User: Here is a 64-residue minibinder: SLREFLIRYYKKLLKDFRKDRKLSKAGKGDEEAEVKAYRKKIKKTLKKQFPIFDGLDELLEKNQ
Its target is a response regulator from Bacteroidota, possibly just one domain: MQKHILIIDDNKDLLTMLTAMLKTRGYQVSVSETAEAILDRVKEVKPDLIMMDMLLSGADGRDVCRLIKGDEAIAAIPLLMLSAYPQAVDDCLAAGADGFVEKPFDMKVLLSKLSSLHG

A model of the two together, with the target as the first chain:
Amino acid sequence: MQKHILIIDDNKDLLTMLTAMLKTRGYQVSVSETAEAILDRVKEVKPDLIMMDMLLSGADGRDVCRLIKGDEAIAAIPLLMLSAYPQAVDDCLAAGADGFVEKPFDMKVLLSKLSSLHG
Amino acid sequence: SLREFLIRYYKKLLKDFRKDRKLSKAGKGDEEAEVKAYRKKIKKTLKKQFPIFDGLDELLEKNQ
Repeated sequence: MQKHILIIDDNKDLLTMLTAMLKTRGYQVSVSETAEAILDRVKEVKPDLIMMDMLLSGADGRDVCRLIKGDEAIAAIPLLMLSAYPQAVDDCLAAGADGFVEKPFDMKVLLSKLSSLHG
Repeated sequence: SLREFLIRYYKKLLKDFRKDRKLSKAGKGDEEAEVKAYRKKIKKTLKKQFPIFDGLDELLEKNQ
């Protein structure tokens, strides 16, 4: 069964690049440029894993992570937090993230983390 | 183009680094020293990801 990743990041160029790369590796990919109605979006998409940027237009990704992890219907979905600032890792994990990756990505490291999180 | 993507991505990473640092209470040192170190990290990672791109050092230096 193809694993489905939802990527939440306001950087269109990054979304385009990640989508292409992950699809080449056999993933199904859905994207969102915003956190607007994201709980509904997650419930609609039903991804096997969420990748979410800490810095979102109009929202703090750590707060969004808390909302997702507090929603019983979707809390079990593995969530990987992304940030340009590597020292944000403890804040992201405290918000309930299941992992953390710094930007820019080492693609081997990213793919390894994705594989380990979605099983 | 890959050149245009790298310029935009590099600039966005630098902007996001400063914003994420401000949101995080962990950043207490010299911000400009941290930014300088981050630029080196970006350079190393992008060279690894895009090894056939000539002139990456010069490109990033011009666009910091």
How does the binder sit?

Model: Along binder helix 1, F5 and Y9 lie against target D13, L14, M17 and P104, while R8 and K12 pair with target D13 and D10. Binder F17 rests on target A84 and Y85, and binder D20 hydrogen-bonds to target S83 and the A84 backbone. From helix 2, Y38, I42 and T45 gather around target P104. All structures and binding outcomes here are computed predictions, not measurements.

User: If the binder substitutions Y9F+F17V+S24E were made, would binding suffer?

Model: Yes, predicted binding would suffer greatly. In the parent, meaning the best design so far, these positions touch target L14, P104, A84 and Y85. The variant cannot be placed reliably, so contacts cannot explain the loss.

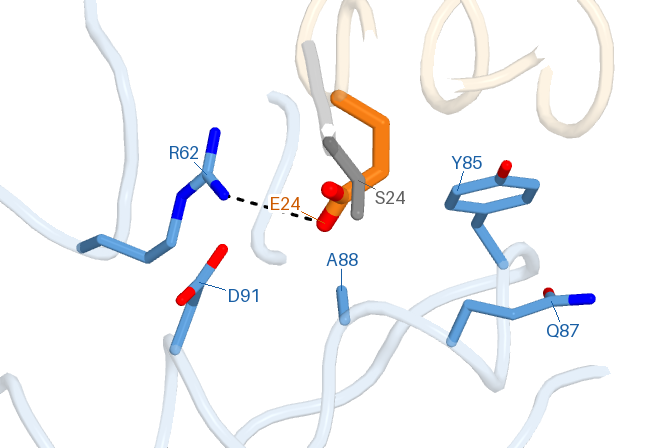
S24E, with the old side chain in gray, the new in orange, and target residues including Y85 and D91 in blue. These views use one predicted model apiece and draw its polar contacts as dashes; the description keeps to bonds found in a majority of the models.

User: Does F5Y+F17W+Q49V cost us anything in binding?

Model: Yes, predicted binding drops. Y5 still meets target D13 and M17, and W17 still meets target A84 and Y85, while V49 gives up only glancing contacts. Such similar contacts leave the cause unclear.

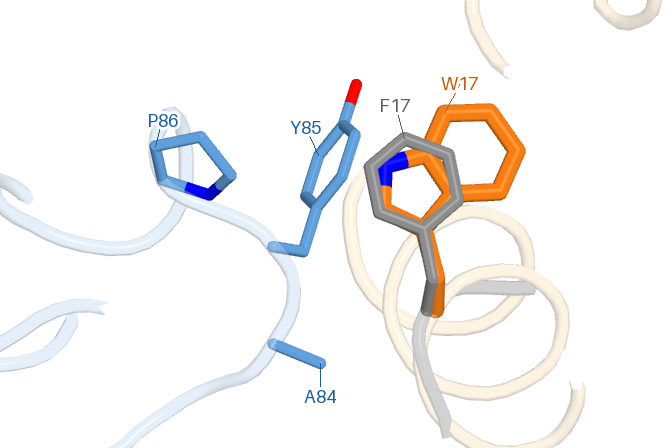
F17W beside target A84, Y85 and P86.

User: Tell me whether S24L+Y38L gains or loses affinity.

Model: It loses predicted affinity. L24 adds packing on target M54, A88 and D91, but L38 only grazes target A84, K103 and P104 and cannot make tyrosine's backbone hydrogen bonds. The added packing may not repay that loss.

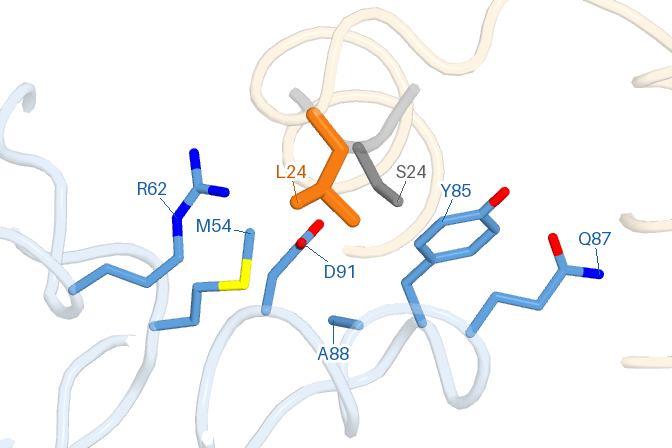
S24L among target M54, Y85, A88 and D91.

User: If K12M+K48R were made, would binding suffer?

Model: No, it is predicted to hold about steady, and the parent stays. M12 trades a salt bridge with target D10 for packing on target N11, while R48 preserves the bridge to target D106. Binder D16 gains one with target K103, perhaps compensating.

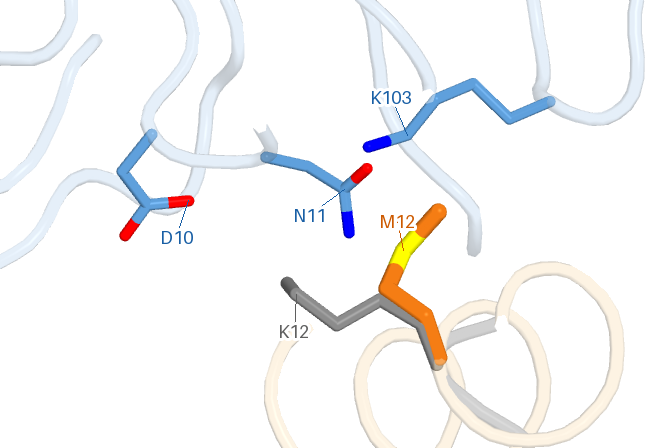
K12M near target D10, N11 and K103.

User: Does Y9I+E34Q+Y38L cost us any binding?

Model: Yes, modelled binding weakens. Position 9 leaves target L14 and P104 for target D13, Q34 loses the hydrogen bond to target Y85, and L38 scarcely reaches the target. Removing both rings probably thins the packing around target P104.

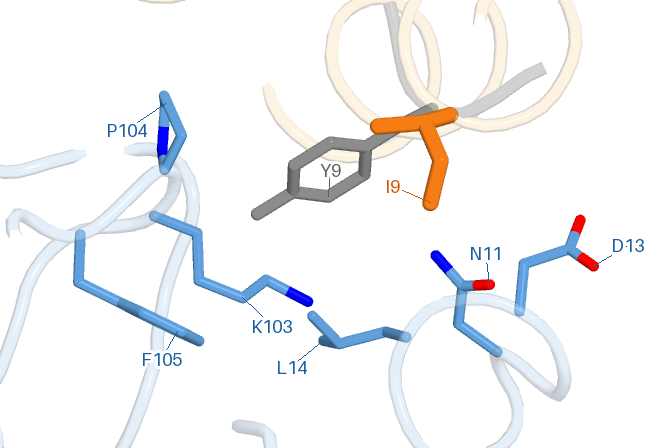
Y9I near target D13, L14 and P104.

User: Tell me whether F17H+D20F+Q49M gains or loses affinity.

Model: Neither; predicted affinity is about unchanged, so the parent stays. H17 keeps contact with target Y85 and hydrogen-bonds to the target's A84 backbone. F20 exchanges aspartate's hydrogen bonds for packing on target M54, L55 and Y85, and M49 reaches target M17. Gains and losses may cancel.

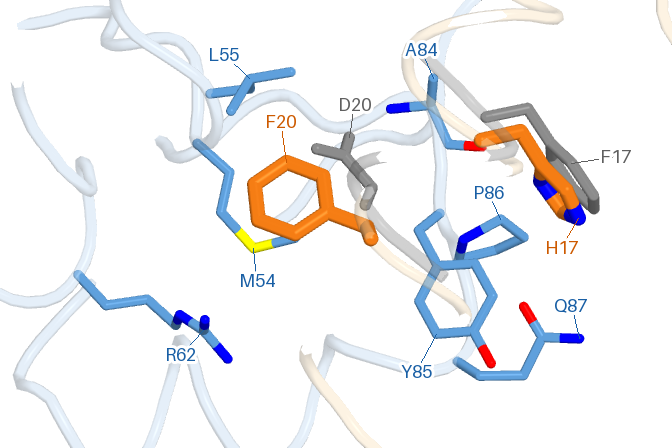
D20F and F17H with target M54, L55, A84 and Y85.

User: With E34Y+Y38F+K48Q, would binding suffer?

Model: Yes, predicted binding would fall sharply. F38 keeps the ring's packing but lacks the hydroxyl that bonds to the target backbone. Y34 loses the hydrogen bond to target Y85, and neutral Q48 loses the bridge to target D106. Shedding these polar links together may be the problem.

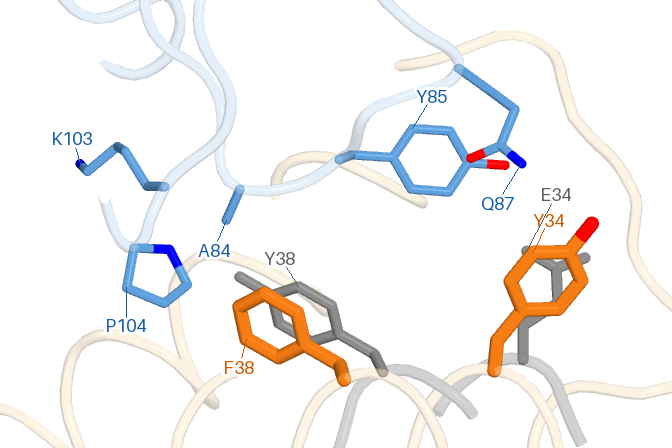
Y38F and E34Y near target A84, Y85, K103 and P104.

User: Does D20H+E34D+Y38W cost us anything?

Model: Yes, computed binding declines. H20 swaps hydrogen bonds for packing on target M54, L55 and Y85, and the shorter D34 no longer reaches target Y85. W38 still bonds to the target's A84 backbone but loses tyrosine's packing. No single substitution can be blamed.

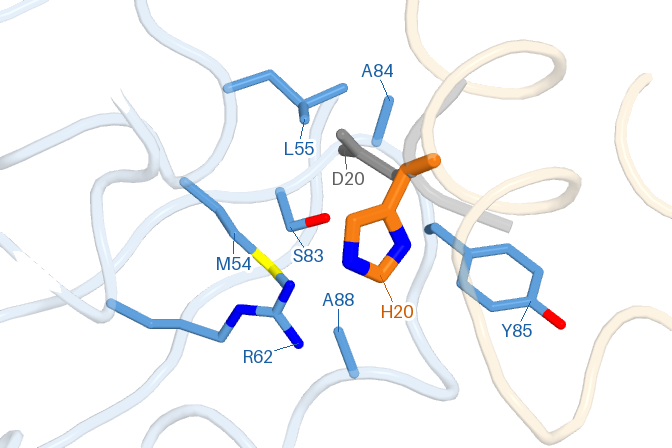
D20H beside target M54, L55, S83 and Y85.

User: Tell me whether F17I+K48R gains or loses affinity.

Model: It loses modelled affinity. I17 only brushes target A84 and Y85, where phenylalanine packs, while R48 keeps the bridge to target D106. Since K48R also appears in a variant that holds steady, the missing ring is the likelier cause.

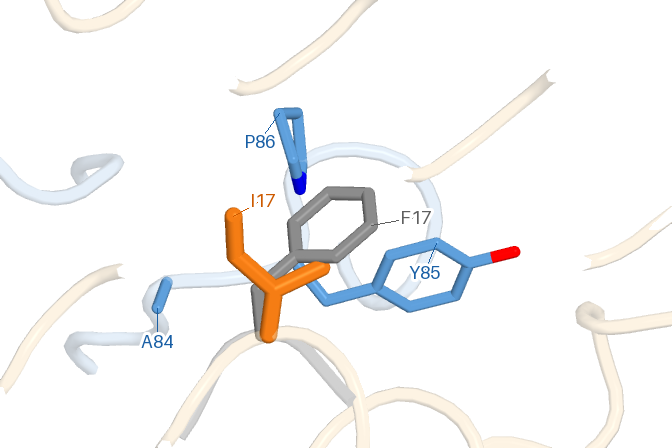
F17I beside target A84, Y85 and P86.

User: If R8H+L13Y+D20S were made, would binding suffer?

Model: Yes, the predicted loss is large. H8, shorter and mostly uncharged, gives up the bridge to target D13, and S20 loses the hydrogen bonds to target S83 and A84 without replacing them with packing. Y13 stays on target K103 and P104, but binder Y9 loses its packing, possibly crowded by the new ring.

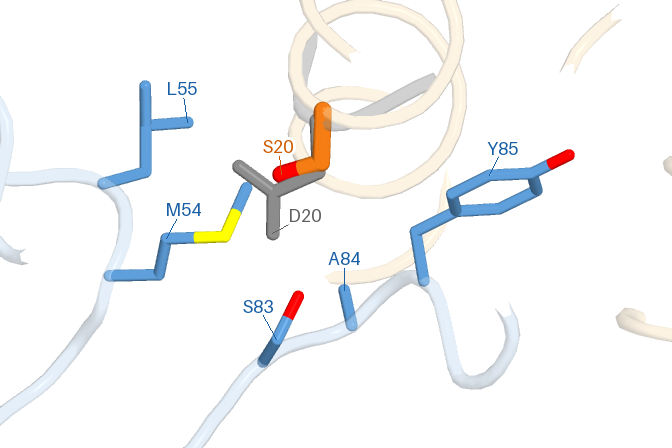
D20S near target S83, A84 and Y85.

User: Does L23Y+I42M cost us anything in binding?

Model: No, it gains predicted binding and becomes the parent. Where L23 hardly reaches the target, Y23 lies against target L55 and makes a backbone hydrogen bond with target R62. M42 keeps isoleucine's contact with target P104, and binder Y9 and F50 now meet target M17. The broader interface plausibly helps, though neither substitution is tested alone.

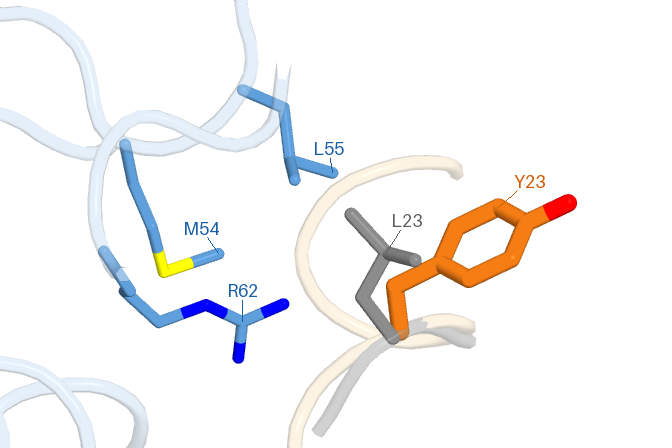
L23Y beside target M54, L55 and R62.

User: Tell me whether adding D20E+A26K gains or loses affinity.

Model: It loses predicted affinity. E20 keeps aspartate's hydrogen bonds and touches more of the target, while K26 stays on target Q87 and adds a bridge to target D91. These richer contacts do not explain the decline.

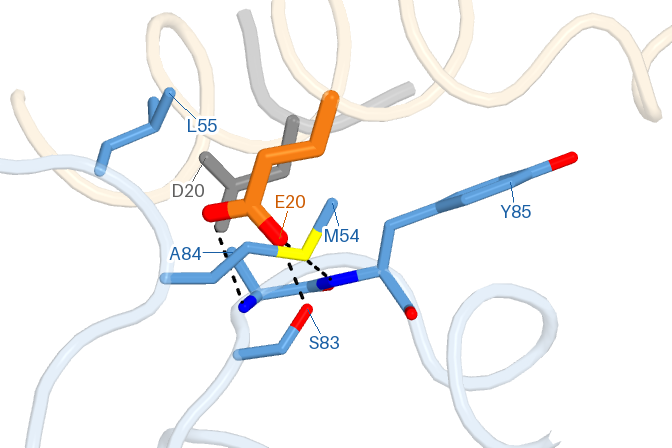
D20E among target M54, L55, S83, A84 and Y85.

User: If R8V+D16Y+A26L were made, would binding suffer?

Model: Yes, modelled binding would suffer badly. V8 cannot pair with target D13. Y16 removes a negative charge near target D53 but makes little contact, and position 26 shifts from target Q87 to A88 and D91. Both variants replacing binder R8 fall steeply, suggesting its salt bridge matters.

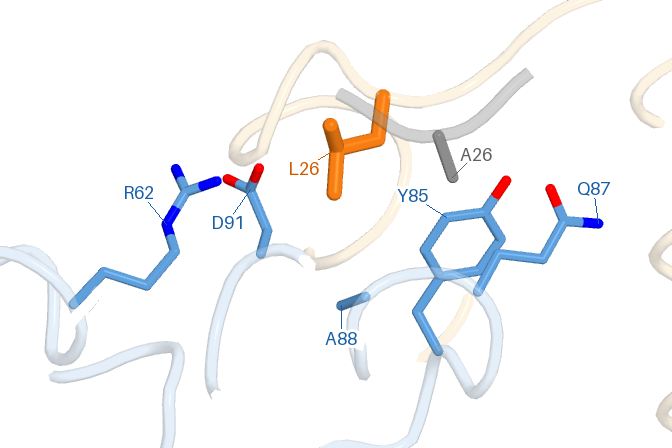
A26L near target Q87, A88 and D91.

User: Does Y9W+D20W cost us any binding?

Model: Yes, predicted binding drops. W9 trades target M17 for F105. W20 loses the hydrogen bonds to target S83 and A84 and spreads onto target L55 and R62, where binder Y23 loses its hold. The two rings may compete for space.

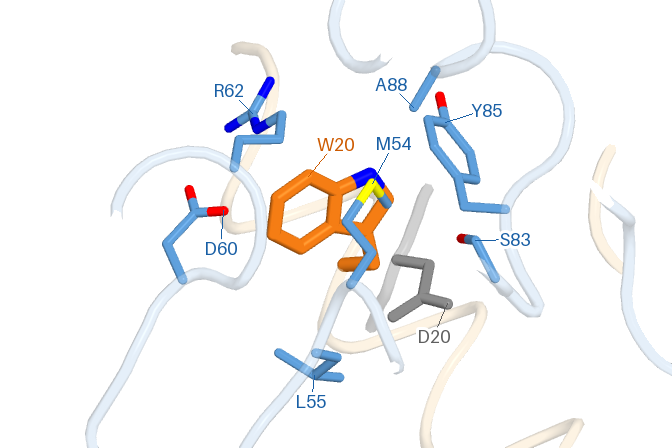
D20W among target M54, L55, D60, R62 and Y85.

User: Tell me whether E4D+K12R+Y38Q gains or loses affinity.

Model: It gains predicted affinity and becomes the parent. K12 only skims target D10 and N11 in the previous parent, whereas R12, with its broad charged tip, bridges to the first and packs on the second. Q38 leaves target A84, K103 and P104 to touch target P86 and hydrogen-bond to target E102. Position 4 has no stable contact either way, so the other two are likelier contributors.

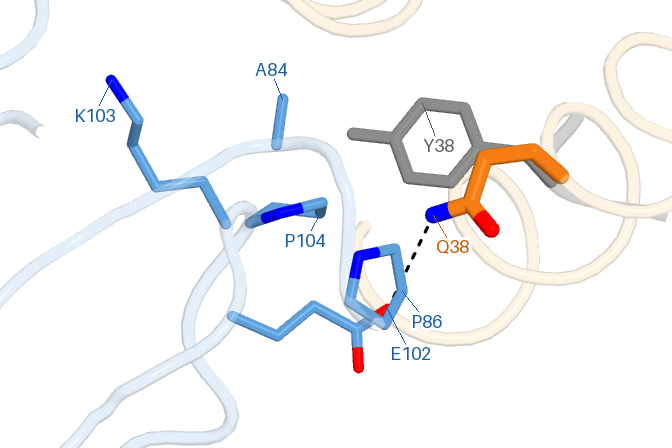
Y38Q near target A84, P86, E102 and P104.

User: If V35L+D54K+E61D were made, would binding suffer?

Model: No, predicted binding would actually improve, making this the parent. None of these positions has a lasting target contact before or after. Elsewhere, binder D16 gains a bridge to target K103, and binder Q38 loses its bond to target E102. The effect may be indirect, through helix packing or charge.

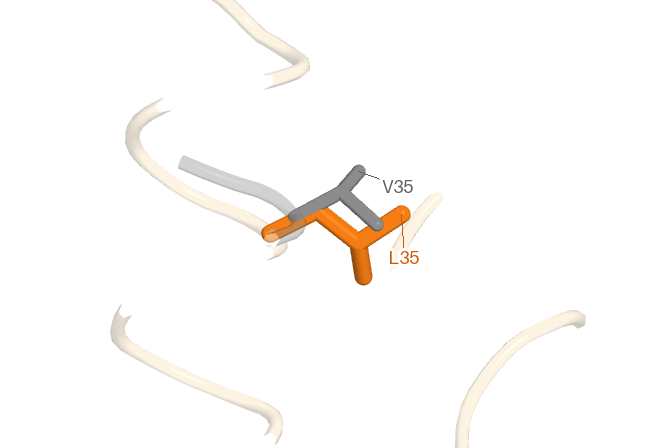
V35L, with no target residue close enough to be drawn.

User: Does R12L+F17H+M42S cost us anything?

Model: Yes, a great deal of predicted binding is lost. The parent uses these positions to bridge to target D10 and pack on target N11, A84, Y85 and P104. The variant has no dependable placement, so its contacts are unknown. F17H is tolerated in an earlier combination, which hints at the other substitutions or their joint effect.

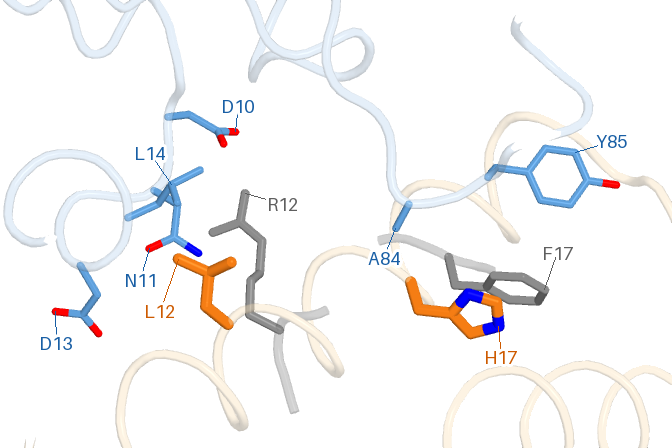
R12L and F17H with target D10, N11, A84 and Y85.

User: Which design comes out best?

Model: The one carrying L23Y+I42M, E4D+K12R+Y38Q and V35L+D54K+E61D. It is predicted to bind far better than the start, with a confidently modelled interface.
Its sequence is: SLRDFLIRYYKRLLKDFRKDRKYSKAGKGDEEAELKAQRKKMKKTLKKQFPIFKGLDELLDKNQ

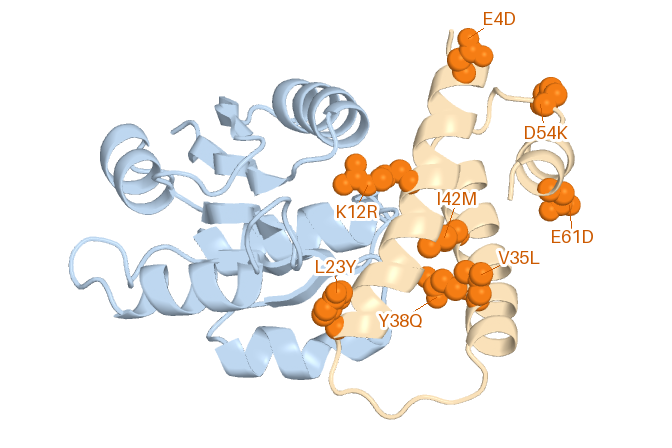
The final complex, with the target pale blue, the binder pale orange, and side chains that differ from the start as orange spheres.

User: What does this target want from a binder?

Model: The predictions favor positive side chains at binder positions 8, 12, 41 and 48, facing target D13, D10, E102 and D106 respectively. They also favor aromatic packing: binder F5 and Y9 by target M17, binder F17 on target A84 and Y85, and binder Y23 on target L55. Nonpolar binder L13, M42 and L46 cover target P104.

At binder position 20, aspartate suits target S83 and the A84 backbone, and no variant replacing it improves on its parent. At binder position 38, tyrosine or glutamine is favored, while variants with leucine, phenylalanine or tryptophan all fare worse.

The predictions argue against removing binder R8, replacing binder Y9, putting valine or isoleucine at 17, or stripping several polar links at once. Extra contacts alone do not guarantee a gain. Because every variant combines substitutions, each of these preferences remains an inference.